Fitting an antibody to a charged site on a TRASH domain

Charged side chains give up favorable contacts with water when they enter an interface, and a binder must compensate them. The site considered here, on a TRASH domain-containing protein from Ignavibacteria, poses this problem with both signs of charge: an acidic loop lies beside a lysine-bearing helix. All structures and outcomes below are computed predictions, not laboratory measurements.

Target: MDSKVEVEKKIEKTEKEIVDNEPVNTFCPVSGEEIDPEITATYNGKTYALCCKSCLKKFNKDPEKYVSKLSEDGKSLKKNIQQ

Starting antibody Fv: VH: EVQLQQSGAELARPGASVKLSCKASGYTFTKHHIQWVKQRPGQGLEWIGAIFPGYGNTRYIQNFKGKATLTADKSSSTAYMQLSSLASEDSAVYYCARLPLFASVGDRSYWGQGTSVTVSS VL: DIVMTQSPASLSMAIGEKVTIRCITSTDIDNDLNWYQQKPGEPPKLLISEATYLLPGVPSRFSSSGYGTDFVFTIENMLSEDVADYYCLQDYDRPYTFGGGTKLEIK

The two are predicted to dock like this:
Amino acid sequence: MDSKVEVEKKIEKTEKEIVDNEPVNTFCPVSGEEIDPEITATYNGKTYALCCKSCLKKFNKDPEKYVSKLSEDGKSLKKNIQQ
Amino acid sequence: EVQLQQSGAELARPGASVKLSCKASGYTFTKHHIQWVKQRPGQGLEWIGAIFPGYGNTRYIQNFKGKATLTADKSSSTAYMQLSSLASEDSAVYYCARLPLFASVGDRSYWGQGTSVTVSS
Amino acid sequence: DIVMTQSPASLSMAIGEKVTIRCITSTDIDNDLNWYQQKPGEPPKLLISEATYLLPGVPSRFSSSGYGTDFVFTIENMLSEDVADYYCLQDYDRPYTFGGGTKLEIK
Repeated sequence: MDSKVEVEKKIEKTEKEIVDNEPVNTFCPVSGEEIDPEITATYNGKTYALCCKSCLKKFNKDPEKYVSKLSEDGKSLKKNIQQ
Repeated sequence: EVQLQQSGAELARPGASVKLSCKASGYTFTKHHIQWVKQRPGQGLEWIGAIFPGYGNTRYIQNFKGKATLTADKSSSTAYMQLSSLASEDSAVYYCARLPLFASVGDRSYWGQGTSVTVSS
Repeated sequence: DIVMTQSPASLSMAIGEKVTIRCITSTDIDNDLNWYQQKPGEPPKLLISEATYLLPGVPSRFSSSGYGTDFVFTIENMLSEDVADYYCLQDYDRPYTFGGGTKLEIK
């Protein structure tokens, strides 16, 4: 019982650290420009990259608005103008 | 310890090209940009552009598009800048740097020692 | 491109005097302004990031303030080792741009 709980805590911590490592996207969801991989934000356990600090600040004010513009694999932007 | 070691001084004639190198050590080369900065004798600093070696993507200030070409070799942890069609205004010291221009507050800057390029006829 | 207007271009100060250097930006850059020091024959060194954050090891006589378009760099008690060129740099938006620089000398 106790050893199982400790293993679950260790696994959970490791998974959280892994999720915060690599950006999920290759194009900035704010501007559509190529990302700067060092300009990042974490939202809902995922790391997103932006193209500049001005875009990062816009993203952080409404992350869901911009995350919704990414394709499912994060490698492109959806072409349709969204609501 | 983070270090950026730049190649030696270049003497070139007008119209030639030179390729400057910047060898990085003490950190994961593919995880940080290398920035390039120009400084003419007695003048201020001018940002040229940057490369992210992990992805190979580059950015340039407009005045250096077509003048400067940034590349990186991951296997040797070396960034390069090629300057083409050299003219007298290209005579300067050129720095490579790892600048904390991104979300990491408190990170220090790391600079190479600079490479002098002299263009003379 | 964001234009950085730095003043004065040169400044001569006596030891112990207050140094004031100003950087004005052509557009609102929030707090994304940085200050660099460059001593003769050396590469630049970052002193202050995000307008007000003094990097570790930088003496407390150095400070900076500002937000938006108007930024001020201050040395409260000038020492001989402060003789250098000083530059502001914005990293708000590409391309990143330096101010024209300020040459600081001892009077």

Numbering runs sequentially along each chain. Binder residues are marked heavy-chain or light-chain, and unmarked residues belong to the target. Initially the heavy chain meets the loop from Ile35 to Glu38, while the light chain meets Lys53, Ser54 and Lys57 on the helix. Each step modifies the best design so far, called the incumbent.

After heavy-chain Phe52→Arg + Tyr55→Gln, the binder is predicted to show a large loss in affinity. The original CDR-H2 rings both rest on Pro37, with the phenylalanine also against Glu38 and the tyrosine against Ile35. The variant cannot be placed reliably, perhaps because flexible polar side chains cover this nonpolar patch poorly.

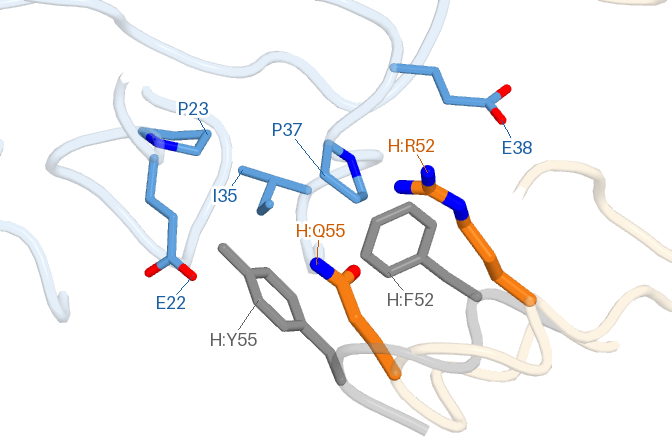
Heavy-chain Phe52→Arg + Tyr55→Gln near Ile35, Pro37 and Glu38, with old side chains gray, new ones orange and target residues blue. The close-ups each come from a single predicted structure, whose polar contacts are dashed; the discussion ignores those that don't recur across predictions.

With light-chain Asp91→Trp + Arg94→Val, the design is expected to rank far below the incumbent. In CDR-L3, the aspartate forms a salt bridge with Lys53, while the arginine only grazes Cys51. No dependable binding geometry emerges. Replacing a lysine's charge partner with a bulky ring is a plausible cause, though neither substitution is tested alone.

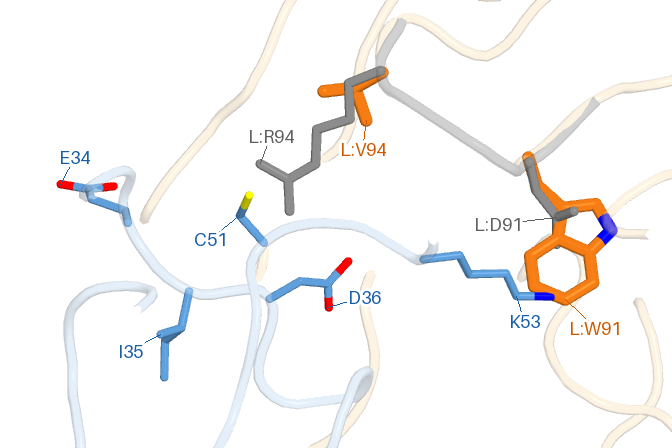
Light-chain Asp91→Trp + Arg94→Val overlaid on the incumbent's pose, near Cys51 and Lys53.

Introduced together, heavy-chain Tyr55→Phe + Leu101→Tyr are a predicted setback for binding. Phenylalanine preserves the packing on Ile35 and Pro37, and the new CDR-H3 tyrosine lies against Glu38, whereas leucine only brushes Lys53. These contacts do not explain the decline.

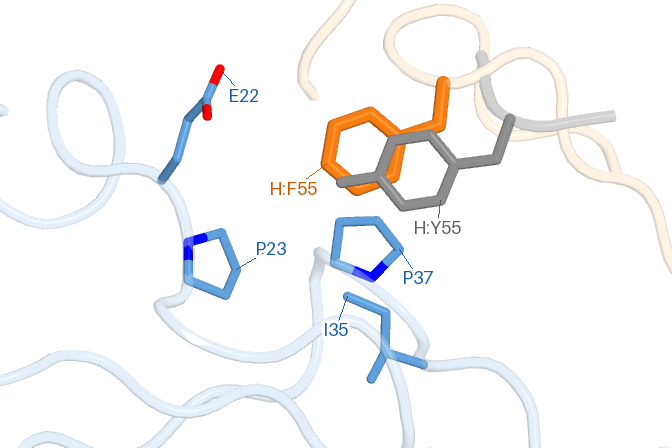
Heavy-chain Tyr55→Phe beside Glu22, Pro23, Ile35 and Pro37.

After heavy-chain Phe102→Glu + light-chain Tyr92→Leu, computed affinity falls. The glutamate lies against Lys53 and Leu56, where phenylalanine makes little contact. The leucine keeps the tyrosine's main-chain hydrogen bond with Lys53 but not the one with Ser54. The binder also shifts: light-chain Asn31 loses its hydrogen bond to Lys57, and light-chain Asp32 and Asp91 no longer pack against Lys53. The new contacts apparently do not repay this disturbance.

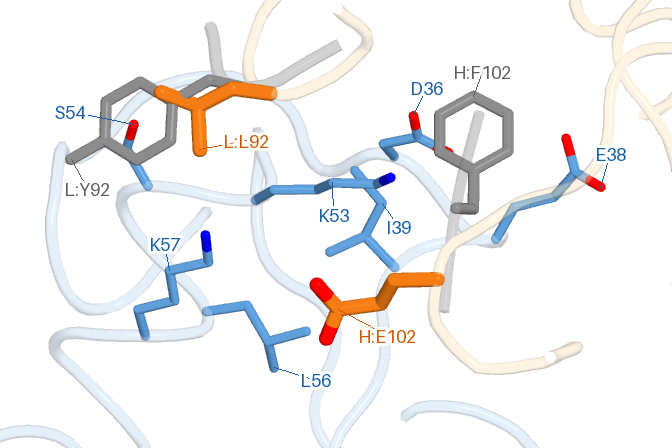
Heavy-chain Phe102→Glu + light-chain Tyr92→Leu near Lys53, Ser54, Leu56 and Lys57.

With heavy-chain Phe52→Glu + Leu101→Arg, the design is predicted to rank far below the incumbent. Its position on the target becomes uncertain. A carboxylate replaces the ring against Pro37 and Glu38, where it may be repelled, and arginine replaces a leucine at the fringe of Lys53, another possible meeting of like charges.

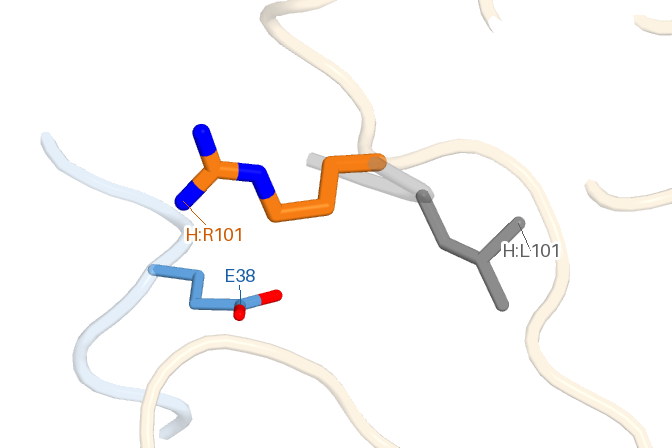
Heavy-chain Leu101→Arg shown with Glu38.

Light-chain Asp91→Asn + Tyr96→Phe is a modelled setback for binding. Asparagine is close to aspartate in size but cannot form the salt bridge to Lys53, while the original tyrosine only skims Asp36 and Ile39. The missing charge is the likelier cause, but there is no trustworthy structure to check.

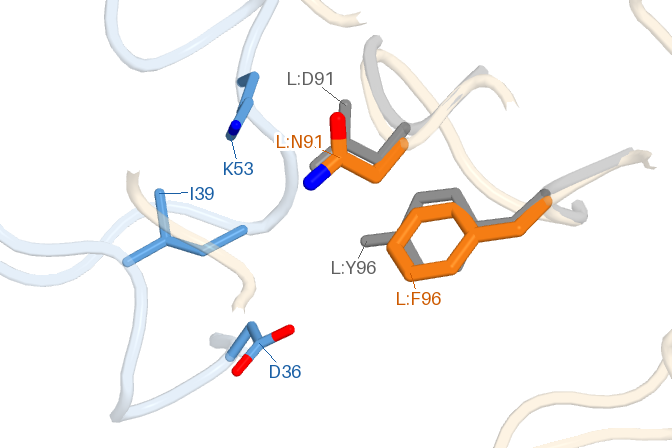
Light-chain Asp91→Asn + Tyr96→Phe overlaid on the incumbent's pose, near Asp36, Ile39 and Lys53.

After heavy-chain His32→Asn + Phe102→Lys, predicted affinity is about level with that of the incumbent, which is retained. The CDR-H1 histidine's hydrogen bond to Glu38 dwindles to a glancing contact, while lysine packs against that glutamate more than phenylalanine does. A loss and a gain may cancel, or both may matter little.

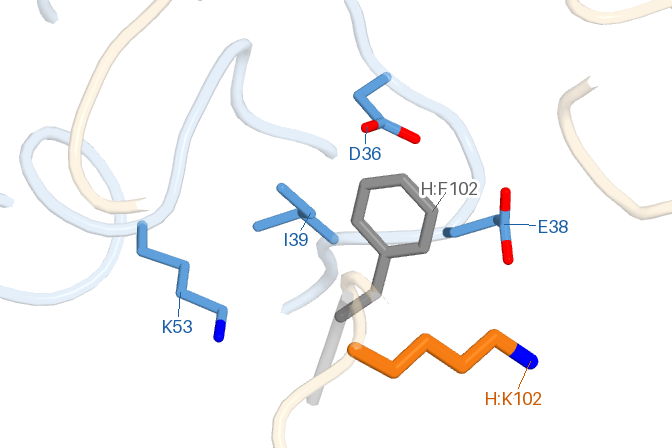
Heavy-chain Phe102→Lys near Asp36, Glu38, Ile39 and Lys53.

With heavy-chain Leu101→Asp + light-chain Asp30→Glu, the design is expected to bind far more weakly than the incumbent. No convincing complex results. The first substitution brings negative charge toward the acidic loop, and the second lengthens a CDR-L1 side chain already salt-bridged to Lys57. Either repulsion or altered reach could be responsible.

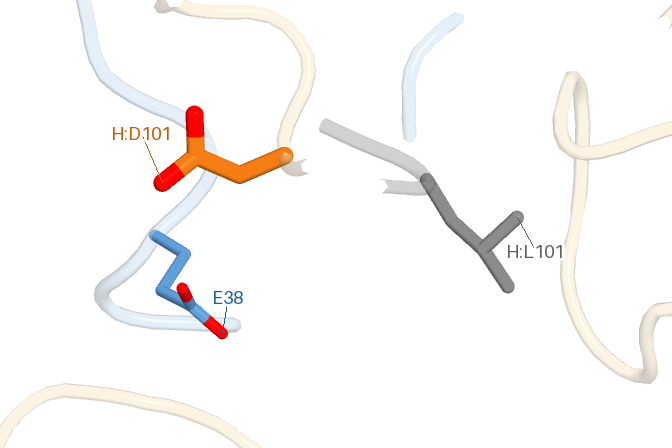
Heavy-chain Leu101→Asp overlaid on the incumbent's pose, with Glu38.

Introduced into this binder, heavy-chain Leu101→Ser + light-chain Arg94→Pro is a predicted setback. Serine settles against Glu38 and proline against Cys52, replacing faint contacts with Lys53 and Cys51. The contacts offer no clear reason, although proline might constrain CDR-L3 unfavorably.

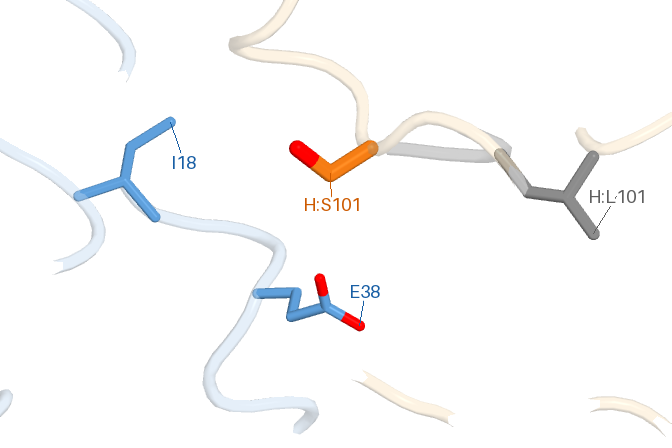
Heavy-chain Leu101→Ser with Ile18 and Glu38, the old binder overlaid on the new pose.

After heavy-chain Tyr55→Ser + Arg59→Gly, modelled affinity drops sharply. The variant has no well-defined placement. Serine is probably too small to cover Ile35 and Pro37 as the ring does. The arginine scarcely reaches Glu34, but glycine removes a positive charge near the acidic loop and may loosen CDR-H2.

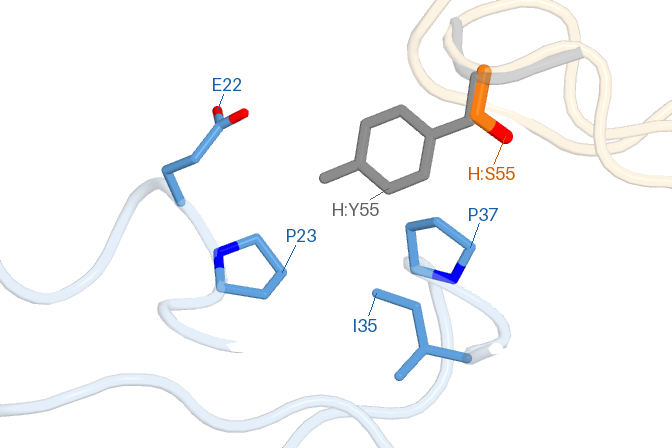
Heavy-chain Tyr55→Ser overlaid on the incumbent's pose, near Glu22, Ile35 and Pro37.

With heavy-chain Tyr55→Phe + light-chain Tyr96→Leu, the binder is predicted to rank below the incumbent. The ring still covers Ile35 and Pro37, but leucine makes no lasting contact, the binder shifts, and light-chain Asn31 loses its hydrogen bond to Lys57. Both variants with phenylalanine at heavy-chain position 55 fare worse, which suggests a role for the hydroxyl without isolating it.

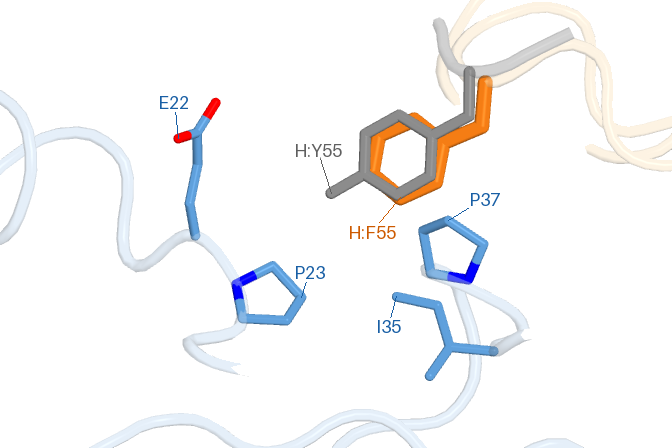
Heavy-chain Tyr55→Phe with Glu22, Pro23, Ile35 and Pro37.

Heavy-chain His33→Asn + light-chain Leu55→Met is a large predicted improvement for binding, and the variant becomes the incumbent. In CDR-H1, asparagine keeps the histidine's hydrogen bonds to Asp36 and Glu38, including the main-chain bond to Glu38, without pressing a ring against them. A compact amide may fit these carboxylates better. Light-chain position 55 has no persistent contact before or after, though an indirect contribution remains possible.

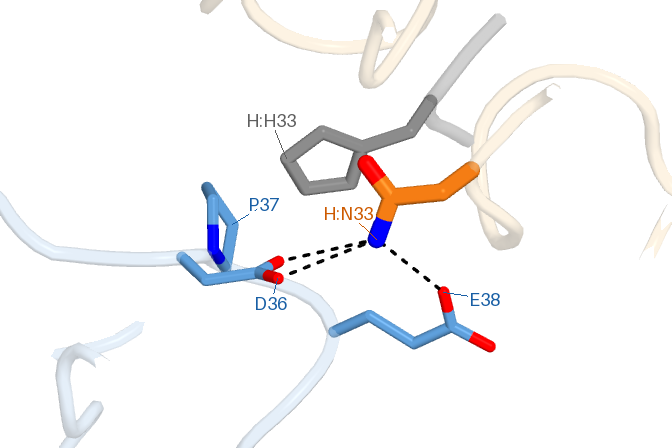
Heavy-chain His33→Asn beside Asp36, Pro37 and Glu38.

After heavy-chain Asn33→Gln + Leu101→Ile, the binder is expected to lose affinity relative to the new incumbent. Glutamine, one methylene longer, keeps the bond to Asp36 but loses the side-chain bond to Glu38. The incumbent's leucine now packs against Glu38, Ile39 and Lys53, and isoleucine gives up the Lys53 packing while retaining a main-chain bond to it. Either loss may outweigh the packing that heavy-chain His32 gains on Glu38.

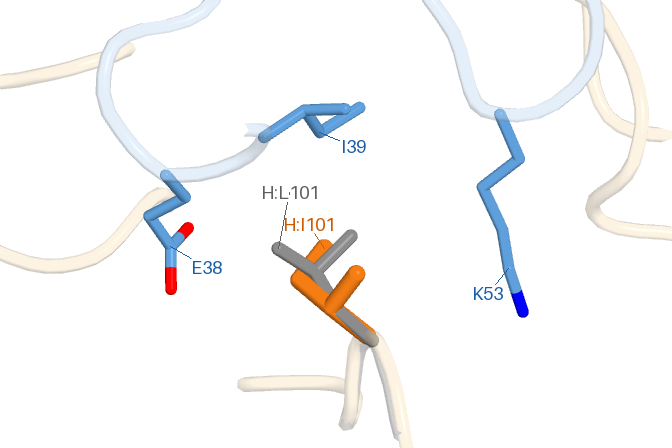
Heavy-chain Leu101→Ile with Glu38, Ile39 and Lys53, the old binder overlaid on the new pose.

With heavy-chain Val105→Glu + light-chain Pro95→Ala, the design is predicted to rank above the incumbent, and replaces it. Neither position, in CDR-H3 and CDR-L3 respectively, steadily touches the target before or after. Elsewhere, heavy-chain Arg59 gains a salt bridge with Asp36, heavy-chain His32 packs against Glu38, and heavy-chain Tyr55 regains packing on Ile35. The effect seems indirect, perhaps arising through loop conformation.

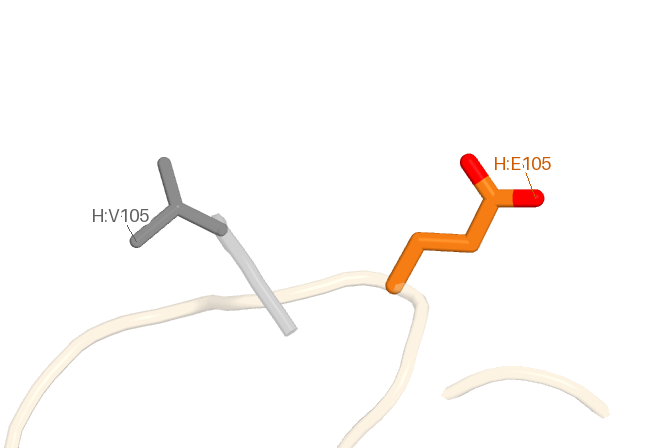
Heavy-chain Val105→Glu, the old binder overlaid on the new pose, with no target residue near enough to draw.

Introduced into this binder, heavy-chain Lys31→Arg + light-chain Asp30→Tyr is computed to be about neutral for binding, so the incumbent stays. Arginine forms a salt bridge with Glu22, whereas lysine merely grazes Glu38. Tyrosine still lies against Lys57 but forfeits the salt bridge, and heavy-chain His32 loses its packing on Glu38. One ion pair may roughly replace the other.

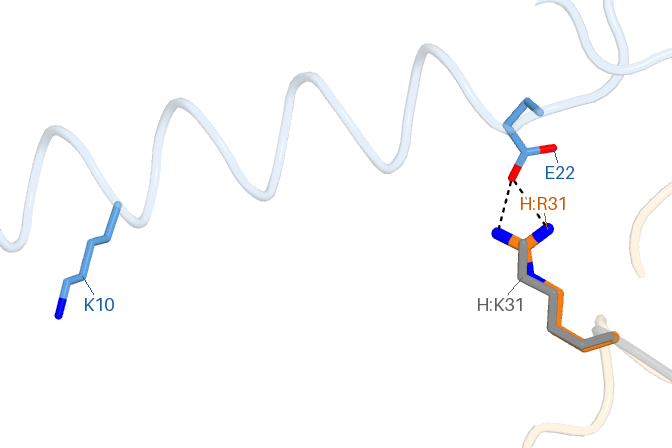
Heavy-chain Lys31→Arg with Lys10 and Glu22.

The best design carries heavy-chain His33→Asn + Val105→Glu and light-chain Leu55→Met + Pro95→Ala, and is predicted to bind far better than the starting antibody.

Its sequence: VH: EVQLQQSGAELARPGASVKLSCKASGYTFTKHNIQWVKQRPGQGLEWIGAIFPGYGNTRYIQNFKGKATLTADKSSSTAYMQLSSLASEDSAVYYCARLPLFASEGDRSYWGQGTSVTVSS VL: DIVMTQSPASLSMAIGEKVTIRCITSTDIDNDLNWYQQKPGEPPKLLISEATYLMPGVPSRFSSSGYGTDFVFTIENMLSEDVADYYCLQDYDRAYTFGGGTKLEIK

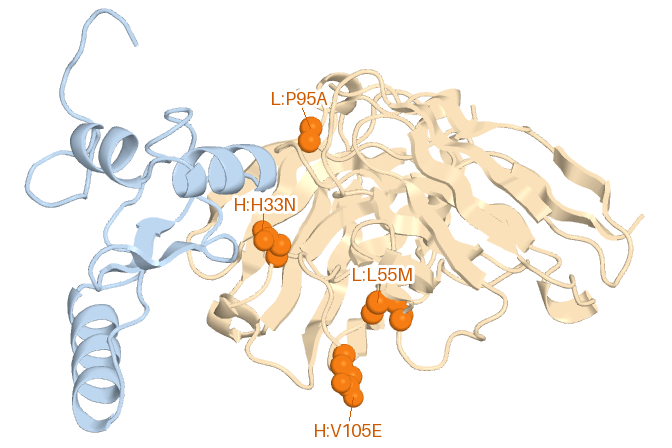
The final complex, with the target pale blue, the binder pale orange and the substituted side chains as orange spheres.

At the acidic loop, the predictions favor well-sized hydrogen-bond donors. Heavy-chain Asn33 engages Asp36 and Glu38, supported by heavy-chain His32 and the positive charge of heavy-chain Arg59. Around Pro37 they favor aromatic rings at heavy-chain positions 52 and 55, preferably tyrosine at the latter, which hydrogen-bonds to Glu22 in the final model. Nonpolar heavy-chain Leu101 spans loop and helix, with heavy-chain Phe102 against Lys53 and Leu56.

At the helix, they favor carboxylates: light-chain Asp30, Asp32 and Asp91 pair with Lys53 and Lys57, while light-chain Tyr92 bonds to the target's main chain. Nearby, light-chain Arg94 pairs with Glu33. Because substitutions come in pairs, the cautions are inferences: avoid removing the CDR-H2 rings, replacing heavy-chain Leu101, neutralizing light-chain Asp91, or putting acids at heavy-chain positions 52 and 101, which face Glu38.